# A nanobody against a YjbQ family protein

Let's begin with an aspartate. It sits on a strand near the N-terminus of our target, a YjbQ family protein from Eubacteriales. Flanked by phenylalanines, it offers hydrogen bonds right beside hydrophobic surface.

Here is the target: MPSFDFSIETQQGEWVNVSDKVRTAAALSRIEDGLCVIDCPYLDAAVVISDSDEAQAKSMEREWDGVFKNMPQETAARLKAAMLGGAKTILIEHGKLFLRREQAVYLCEFGQAQERMLFIKVVGS

And here is the starting nanobody: QVQLVESGGGLVQAGGSLRLSCAASGRTISRYGMGWFRQAPGKEREFVAAIGMSGVTTYYADSVKGRFTISRDNAKNTVYLQMNSLKPEDTAVYYCAAKDPRLPLRPIESYEYWGQGTQVTVSS

Modelled complex:
Amino acid sequence: MPSFDFSIETQQGEWVNVSDKVRTAAALSRIEDGLCVIDCPYLDAAVVISDSDEAQAKSMEREWDGVFKNMPQETAARLKAAMLGGAKTILIEHGKLFLRREQAVYLCEFGQAQERMLFIKVVGS
Amino acid sequence: QVQLVESGGGLVQAGGSLRLSCAASGRTISRYGMGWFRQAPGKEREFVAAIGMSGVTTYYADSVKGRFTISRDNAKNTVYLQMNSLKPEDTAVYYCAAKDPRLPLRPIESYEYWGQGTQVTVSS
Repeated sequence: MPSFDFSIETQQGEWVNVSDKVRTAAALSRIEDGLCVIDCPYLDAAVVISDSDEAQAKSMEREWDGVFKNMPQETAARLKAAMLGGAKTILIEHGKLFLRREQAVYLCEFGQAQERMLFIKVVGS
Repeated sequence: QVQLVESGGGLVQAGGSLRLSCAASGRTISRYGMGWFRQAPGKEREFVAAIGMSGVTTYYADSVKGRFTISRDNAKNTVYLQMNSLKPEDTAVYYCAAKDPRLPLRPIESYEYWGQGTQVTVSS
């Protein structure tokens, strides 16, 4: 069962497009049918599948500002991460990753600028 | 507990090459990130190279980039550091180390298990 780990440099509040890492892992796995699991196991970071237009994807965060404005920054970061989730699953069928061209995978940093590890596991069916 | 033992150090002329090995025992290293660090006399231990548990992600200190190559062979439970175009400033004790895969690859604080080191001396 192929497993991959990537180091991602983040800035505070950044949504880092990691789609190339997901595609690389899927291709290297040589799995024709199965699941591609993307995991960022941290309290204050998340994995999100959203619009490939990065400005559009990030724009959702503005809609959240009112919800979190009266809580400590650390609490807000953990709640955002919990709500969005630390892992996502994408199907692989006939050797193709089910990630449409208008979709991208993001690692969302809600804490301080730092190095985050992104894990990808490909499980065949 | 993972035990790490480095080998392959020695005396070499500037411009030469050495290959360091780090043999692990007690547990398989397949679920660990691995790194090489070095400490020259009178200096702090510094990062040299790191490799993720899958072998896909590698990092190198700027001072060794293009000259050193880290690799791993999980079947042999061993990590390697191929050192080419060696310079006198590469003279140091070289340490192999292992980290929880969820911790960052570069910071020395990520590494829980350490070898005892092997001396590399590059003469001019």

Every structure and outcome we discuss is a model's prediction, with nothing measured. Numbering runs sequentially along each chain and follows no antibody scheme.

Our aspartate is target D5, and the binder's CDR2 hydrogen-bonds to it through M53, S54 and T57. Nearby, binder V56 lies against target F4 and F6, and binder Y59 meets target S7. CDR3 covers the target's P41, Y42, E115, M117 and F119, and its R106 forms a salt bridge with target E9. Each mutant is made from the running best and compared with it, and mutations are always in the binder.

## Where CDR2 and CDR3 meet the target

We start with V56Y, P101T and R102G, a mutant that ranks far lower. In the starting design, binder P101 and R102 both rest on target F119, and R102 also contacts target P41 and Y42. The mutant cannot be placed reliably, so we have no new contacts to read. Losing a proline and gaining a glycine may loosen CDR3, but the tyrosine in CDR2 could matter too.

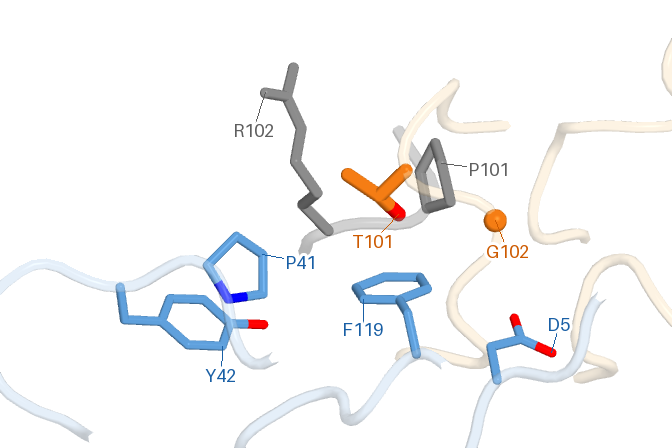
R102G and P101T overlaid on the earlier pose, with old side chains gray, new ones orange, and target D5, P41, Y42 and F119 blue. Throughout, dashed lines are the polar contacts of just the one model drawn; the text goes by what most predictions agree on, which may be fewer bonds.

Next come G52R, S54F, V56T and R102Y, which together also rank far lower. Binder G52 only grazes target D5, while S54 hydrogen-bonds to it. No dependable pose emerges afterward. An arginine may not fit where glycine sits, though we cannot separate that from the other mutations.

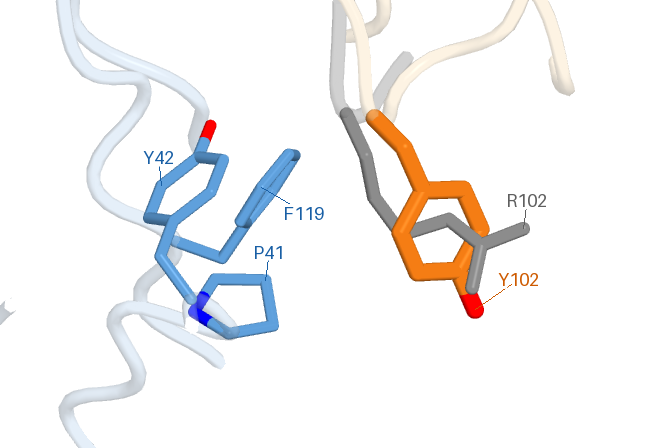
R102Y overlaid on the earlier pose, beside target P41, Y42 and F119.

L103F, alone in CDR3, ranks lower. The leucine just brushes target M117, and so does the phenylalanine. The larger ring finds no additional partner, and the contacts do not explain the drop.

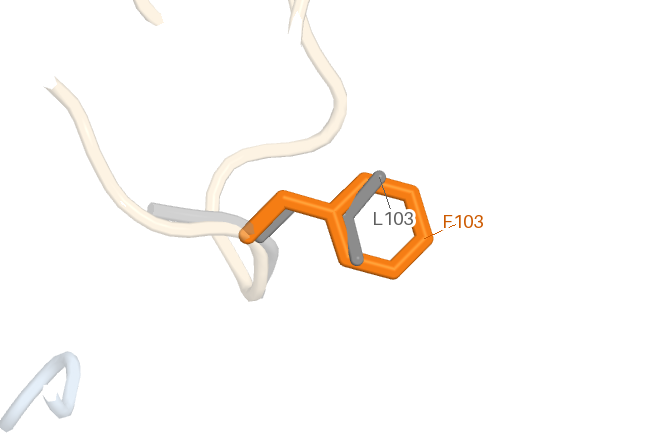
L103F, with no target residue near enough to be drawn.

Now take S54Y in CDR2: it ranks far higher. The serine's side-chain hydrogen bond to target D5 goes, but the backbone bond stays. Where serine leans only on target F4, tyrosine spreads across the target's S3, F4, D5 and F119 and hydrogen-bonds to its K121. Binder V56 also gains a backbone bond to target D5, and binder T57 bonds to the backbone of target S7.

The ring probably covers surface that serine cannot reach, while carrying a hydroxyl out to the lysine. This mutant becomes the running best.

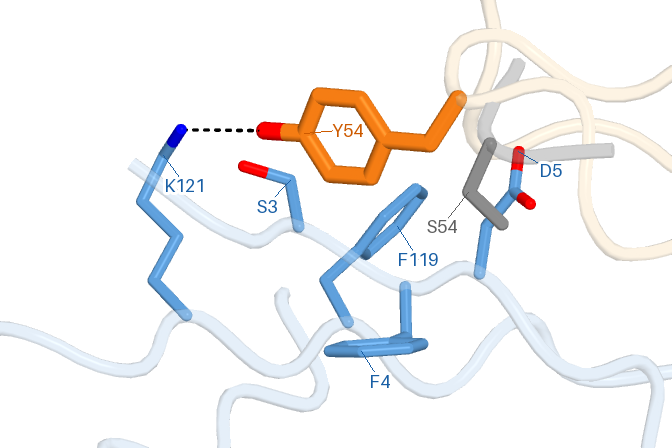
S54Y among target S3, F4, D5, F119 and K121.

## CDR2 along the N-terminal strand

With T28S, T58I and Y59H, the design ranks higher. Binder positions 28, in CDR1, and 58 make no lasting target contact before or after. At 59, histidine keeps a hydrogen bond to target S7, gives up the tyrosine's packing there and adds a bond to target E115. Meanwhile, binder R106 loses a salt bridge it makes with E115 in the running best. A smaller polar ring may suit this polar patch, but its share is not isolated. We carry all three mutations forward.

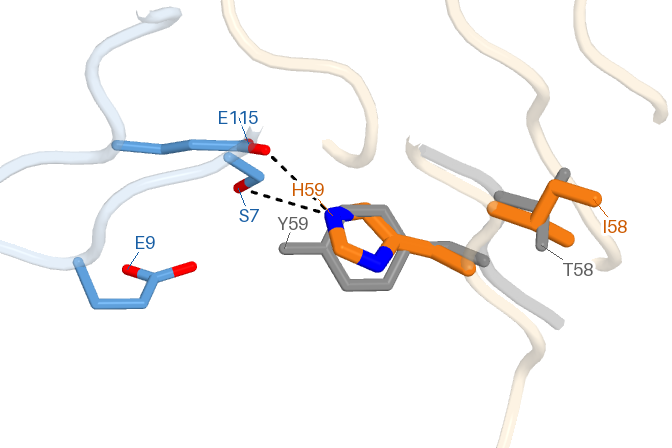
Y59H and T58I near target S7, E9 and E115.

V56W ranks about level with the running best. Valine lies against target F4, D5 and F6; tryptophan trades F6 for target L28, on a helix, and retains the backbone bond to D5. One hydrophobic contact seems to offset the other, and we continue with valine.

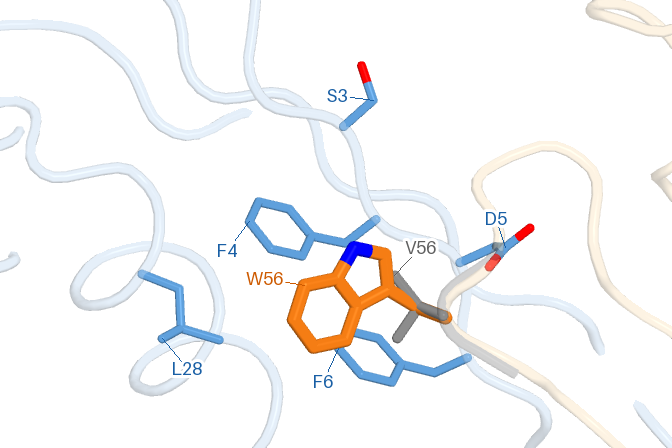
V56W with target S3, F4, D5, F6 and L28.

Y54R sends the design far lower in the ranking. The tyrosine spans target F4 and F119 and bonds to target K121, whereas the arginine mutant has no trustworthy placement. Here a single mutation is responsible. Plausibly, a flexible charged chain replaces the ring's packing poorly and is repelled by the lysine.

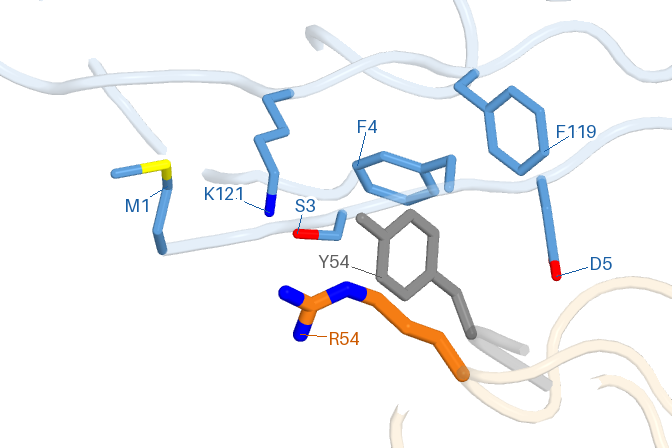
Y54R overlaid on the earlier pose, near target S3, F4, D5, F119 and K121.

## Target F119 and the surrounding strands

The mutant carrying Y54K, P104R and L105H ranks far lower. Besides the tyrosine, it replaces the binder proline resting on target E115 and the leucine against target M117. Its own pose is uncertain. Lysine at 54 may share arginine's difficulty, although the CDR3 mutations could contribute.

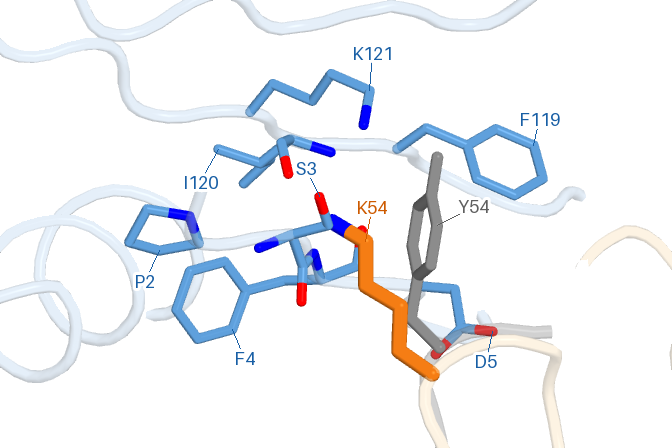
Y54K overlaid on the earlier pose, near target F4, D5, F119 and K121.

Combine M53A, Y54K, G55R and P101G, and the result again ranks far lower. Binder M53, Y54 and P101 all press against target F119 in the running best, while G55 skims target D5. The new contacts cannot be read with confidence. Stripping so much packing from around one phenylalanine is a reasonable suspect, but no single mutation can be blamed.

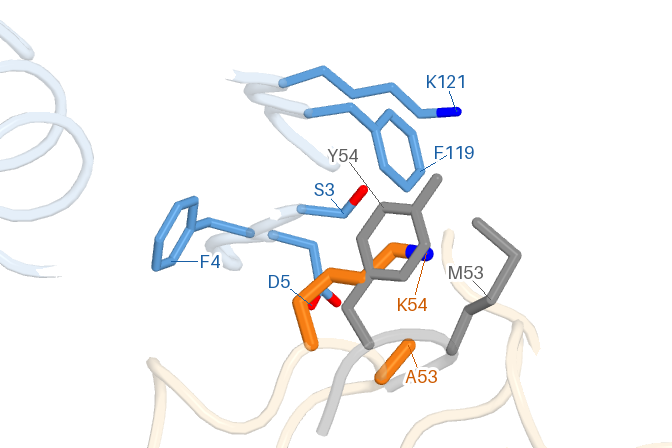
Y54K and M53A with target S3, F4, D5, F119 and K121.

V56I leaves the ranking essentially unchanged. Isoleucine keeps valine's contacts with target F4 and F6 and the backbone bond to target D5, though it no longer packs against that aspartate. This position appears to accept hydrophobic side chains of several sizes. The running best stays as it is.

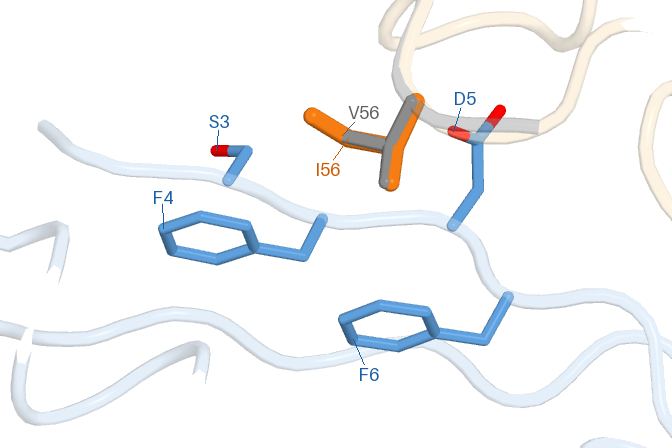
V56I beside target S3, F4, D5 and F6.

Together, Y54L, H59L, P101Y and R106N rank far lower. They remove the side chains that bond to the target's K121, S7, E115 and E9, and put a bulky ring where proline meets target F119. No convincing complex is predicted. Leucine side chains cannot hydrogen-bond and asparagine cannot form a salt bridge, so lost polar contacts may be part of the cost.

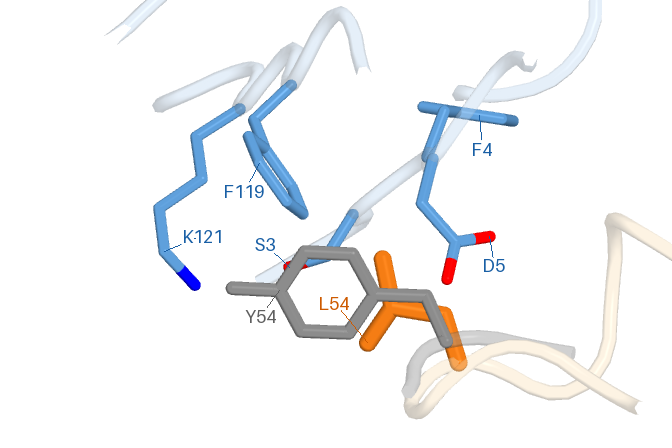
Y54L overlaid on the earlier pose, with target S3, F4, D5, F119 and K121.

## Around target S7, P41 and E115

Consider G55T, T57S and R102S, which rank far lower as a group. This time we have a pose to inspect. Binder position 55 still only grazes target D5. Serine at 57 keeps the backbone pairing with D5 and touches target F6, but loses threonine's side-chain bonds to the target backbone and its packing on target S7.

Serine at 102 retains the backbone bond to target Y42 and settles against it, leaving target P41 and F119. Binder H59 also loses its bond to target E115. The shorter side chains seem to thin the interface in both loops, and we cannot say which matters more.

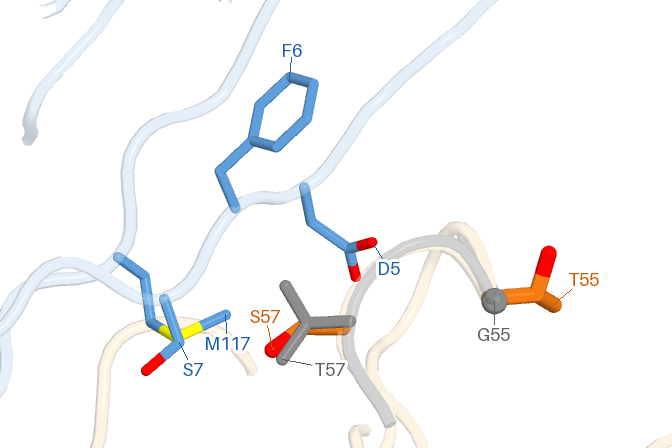
T57S and G55T with target D5, F6, S7 and M117.

P104F, in CDR3, ranks far lower on its own. Phenylalanine lies against target E115 just as proline does, but neighbouring binder L105 loses its backbone hydrogen bond to that glutamate. Proline restricts the backbone, so the lost bond may be a sign of a wider change in loop shape.

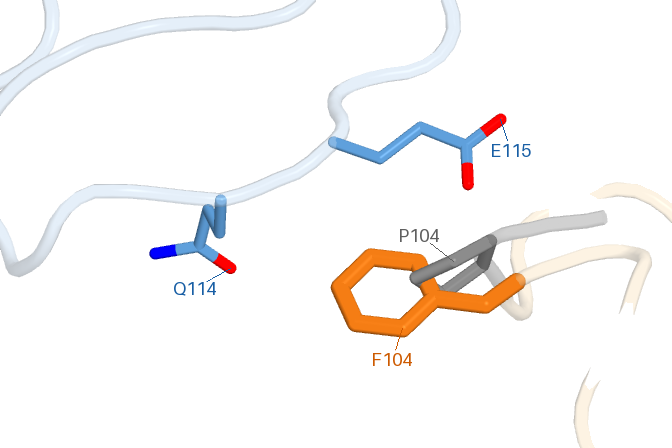
P104F beside target Q114 and E115.

## The patch at target F4 and F6

A mutant with G52D, Y54F and V56R ranks far lower. It yields no reliable pose, so we reason from the old contacts. Phenylalanine lacks the hydroxyl that bonds to target K121, aspartate at 52 brings a like charge near target D5, and arginine at 56 puts a charge by target F4 and F6. Any of these might hurt, so this does not prove that the hydroxyl is essential.

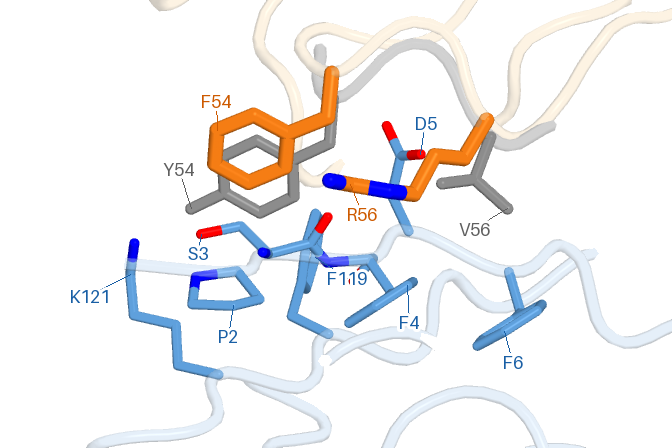
Y54F and V56R overlaid on the earlier pose, near target F4, D5, F6, F119 and K121.

A mutant with V56W, K99A, P107K and S110N ranks higher. Tryptophan now reaches target L28 while keeping valine's contacts with target F4, D5 and F6. Binder positions 99, 107 and 110, in CDR3, have no persistent target contact in either form. Binder T57 gains a bond to the backbone of target F6 and shifts its packing from target S7 to D5 and M117, while binder L105 lets go of target E115 and M117.

Since V56W alone ranks level, the CDR3 mutations presumably help indirectly, perhaps through loop shape or in concert with the tryptophan. All four enter the running best.

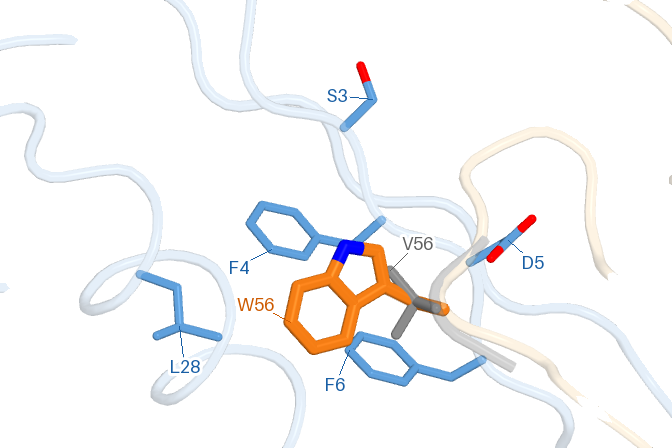
V56W among target S3, F4, D5, F6 and L28.

## The whole interface

That mutant is our best overall, ranking far higher than the start, with a confidently predicted interface. It carries T28S, S54Y, V56W, T58I, Y59H, K99A, P107K and S110N.

Here is its sequence: QVQLVESGGGLVQAGGSLRLSCAASGRSISRYGMGWFRQAPGKEREFVAAIGMYGWTIHYADSVKGRFTISRDNAKNTVYLQMNSLKPEDTAVYYCAAADPRLPLRKIENYEYWGQGTQVTVSS

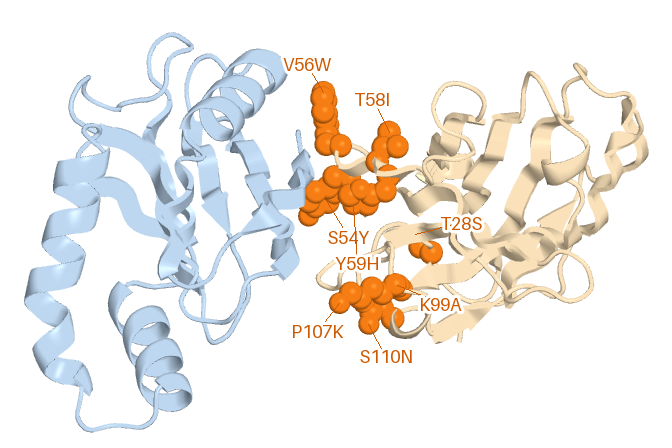
The final complex, with the target pale blue, the binder pale orange and side chains that differ from the start as orange spheres.

So what does this target want? The predictions favor a CDR2 whose backbone hydrogen-bonds to target D5, with threonine at 57 bonding along that strand and methionine at 53 against target F119. Most clearly, they favor tyrosine at 54, covering target F4 and F119 and reaching K121. Binder position 56 accepts valine, isoleucine or tryptophan, and histidine at 59 offers a partner for target E115.

In CDR3, the favored designs keep proline at 104, arginine at 102 across target P41 and F119, and arginine at 106 near target E9 and E115, although neither arginine is tested alone. The predictions argue against phenylalanine at 103 or 104, against positive charge at 54 and, more tentatively, against shortening the side chains at 57 and 102.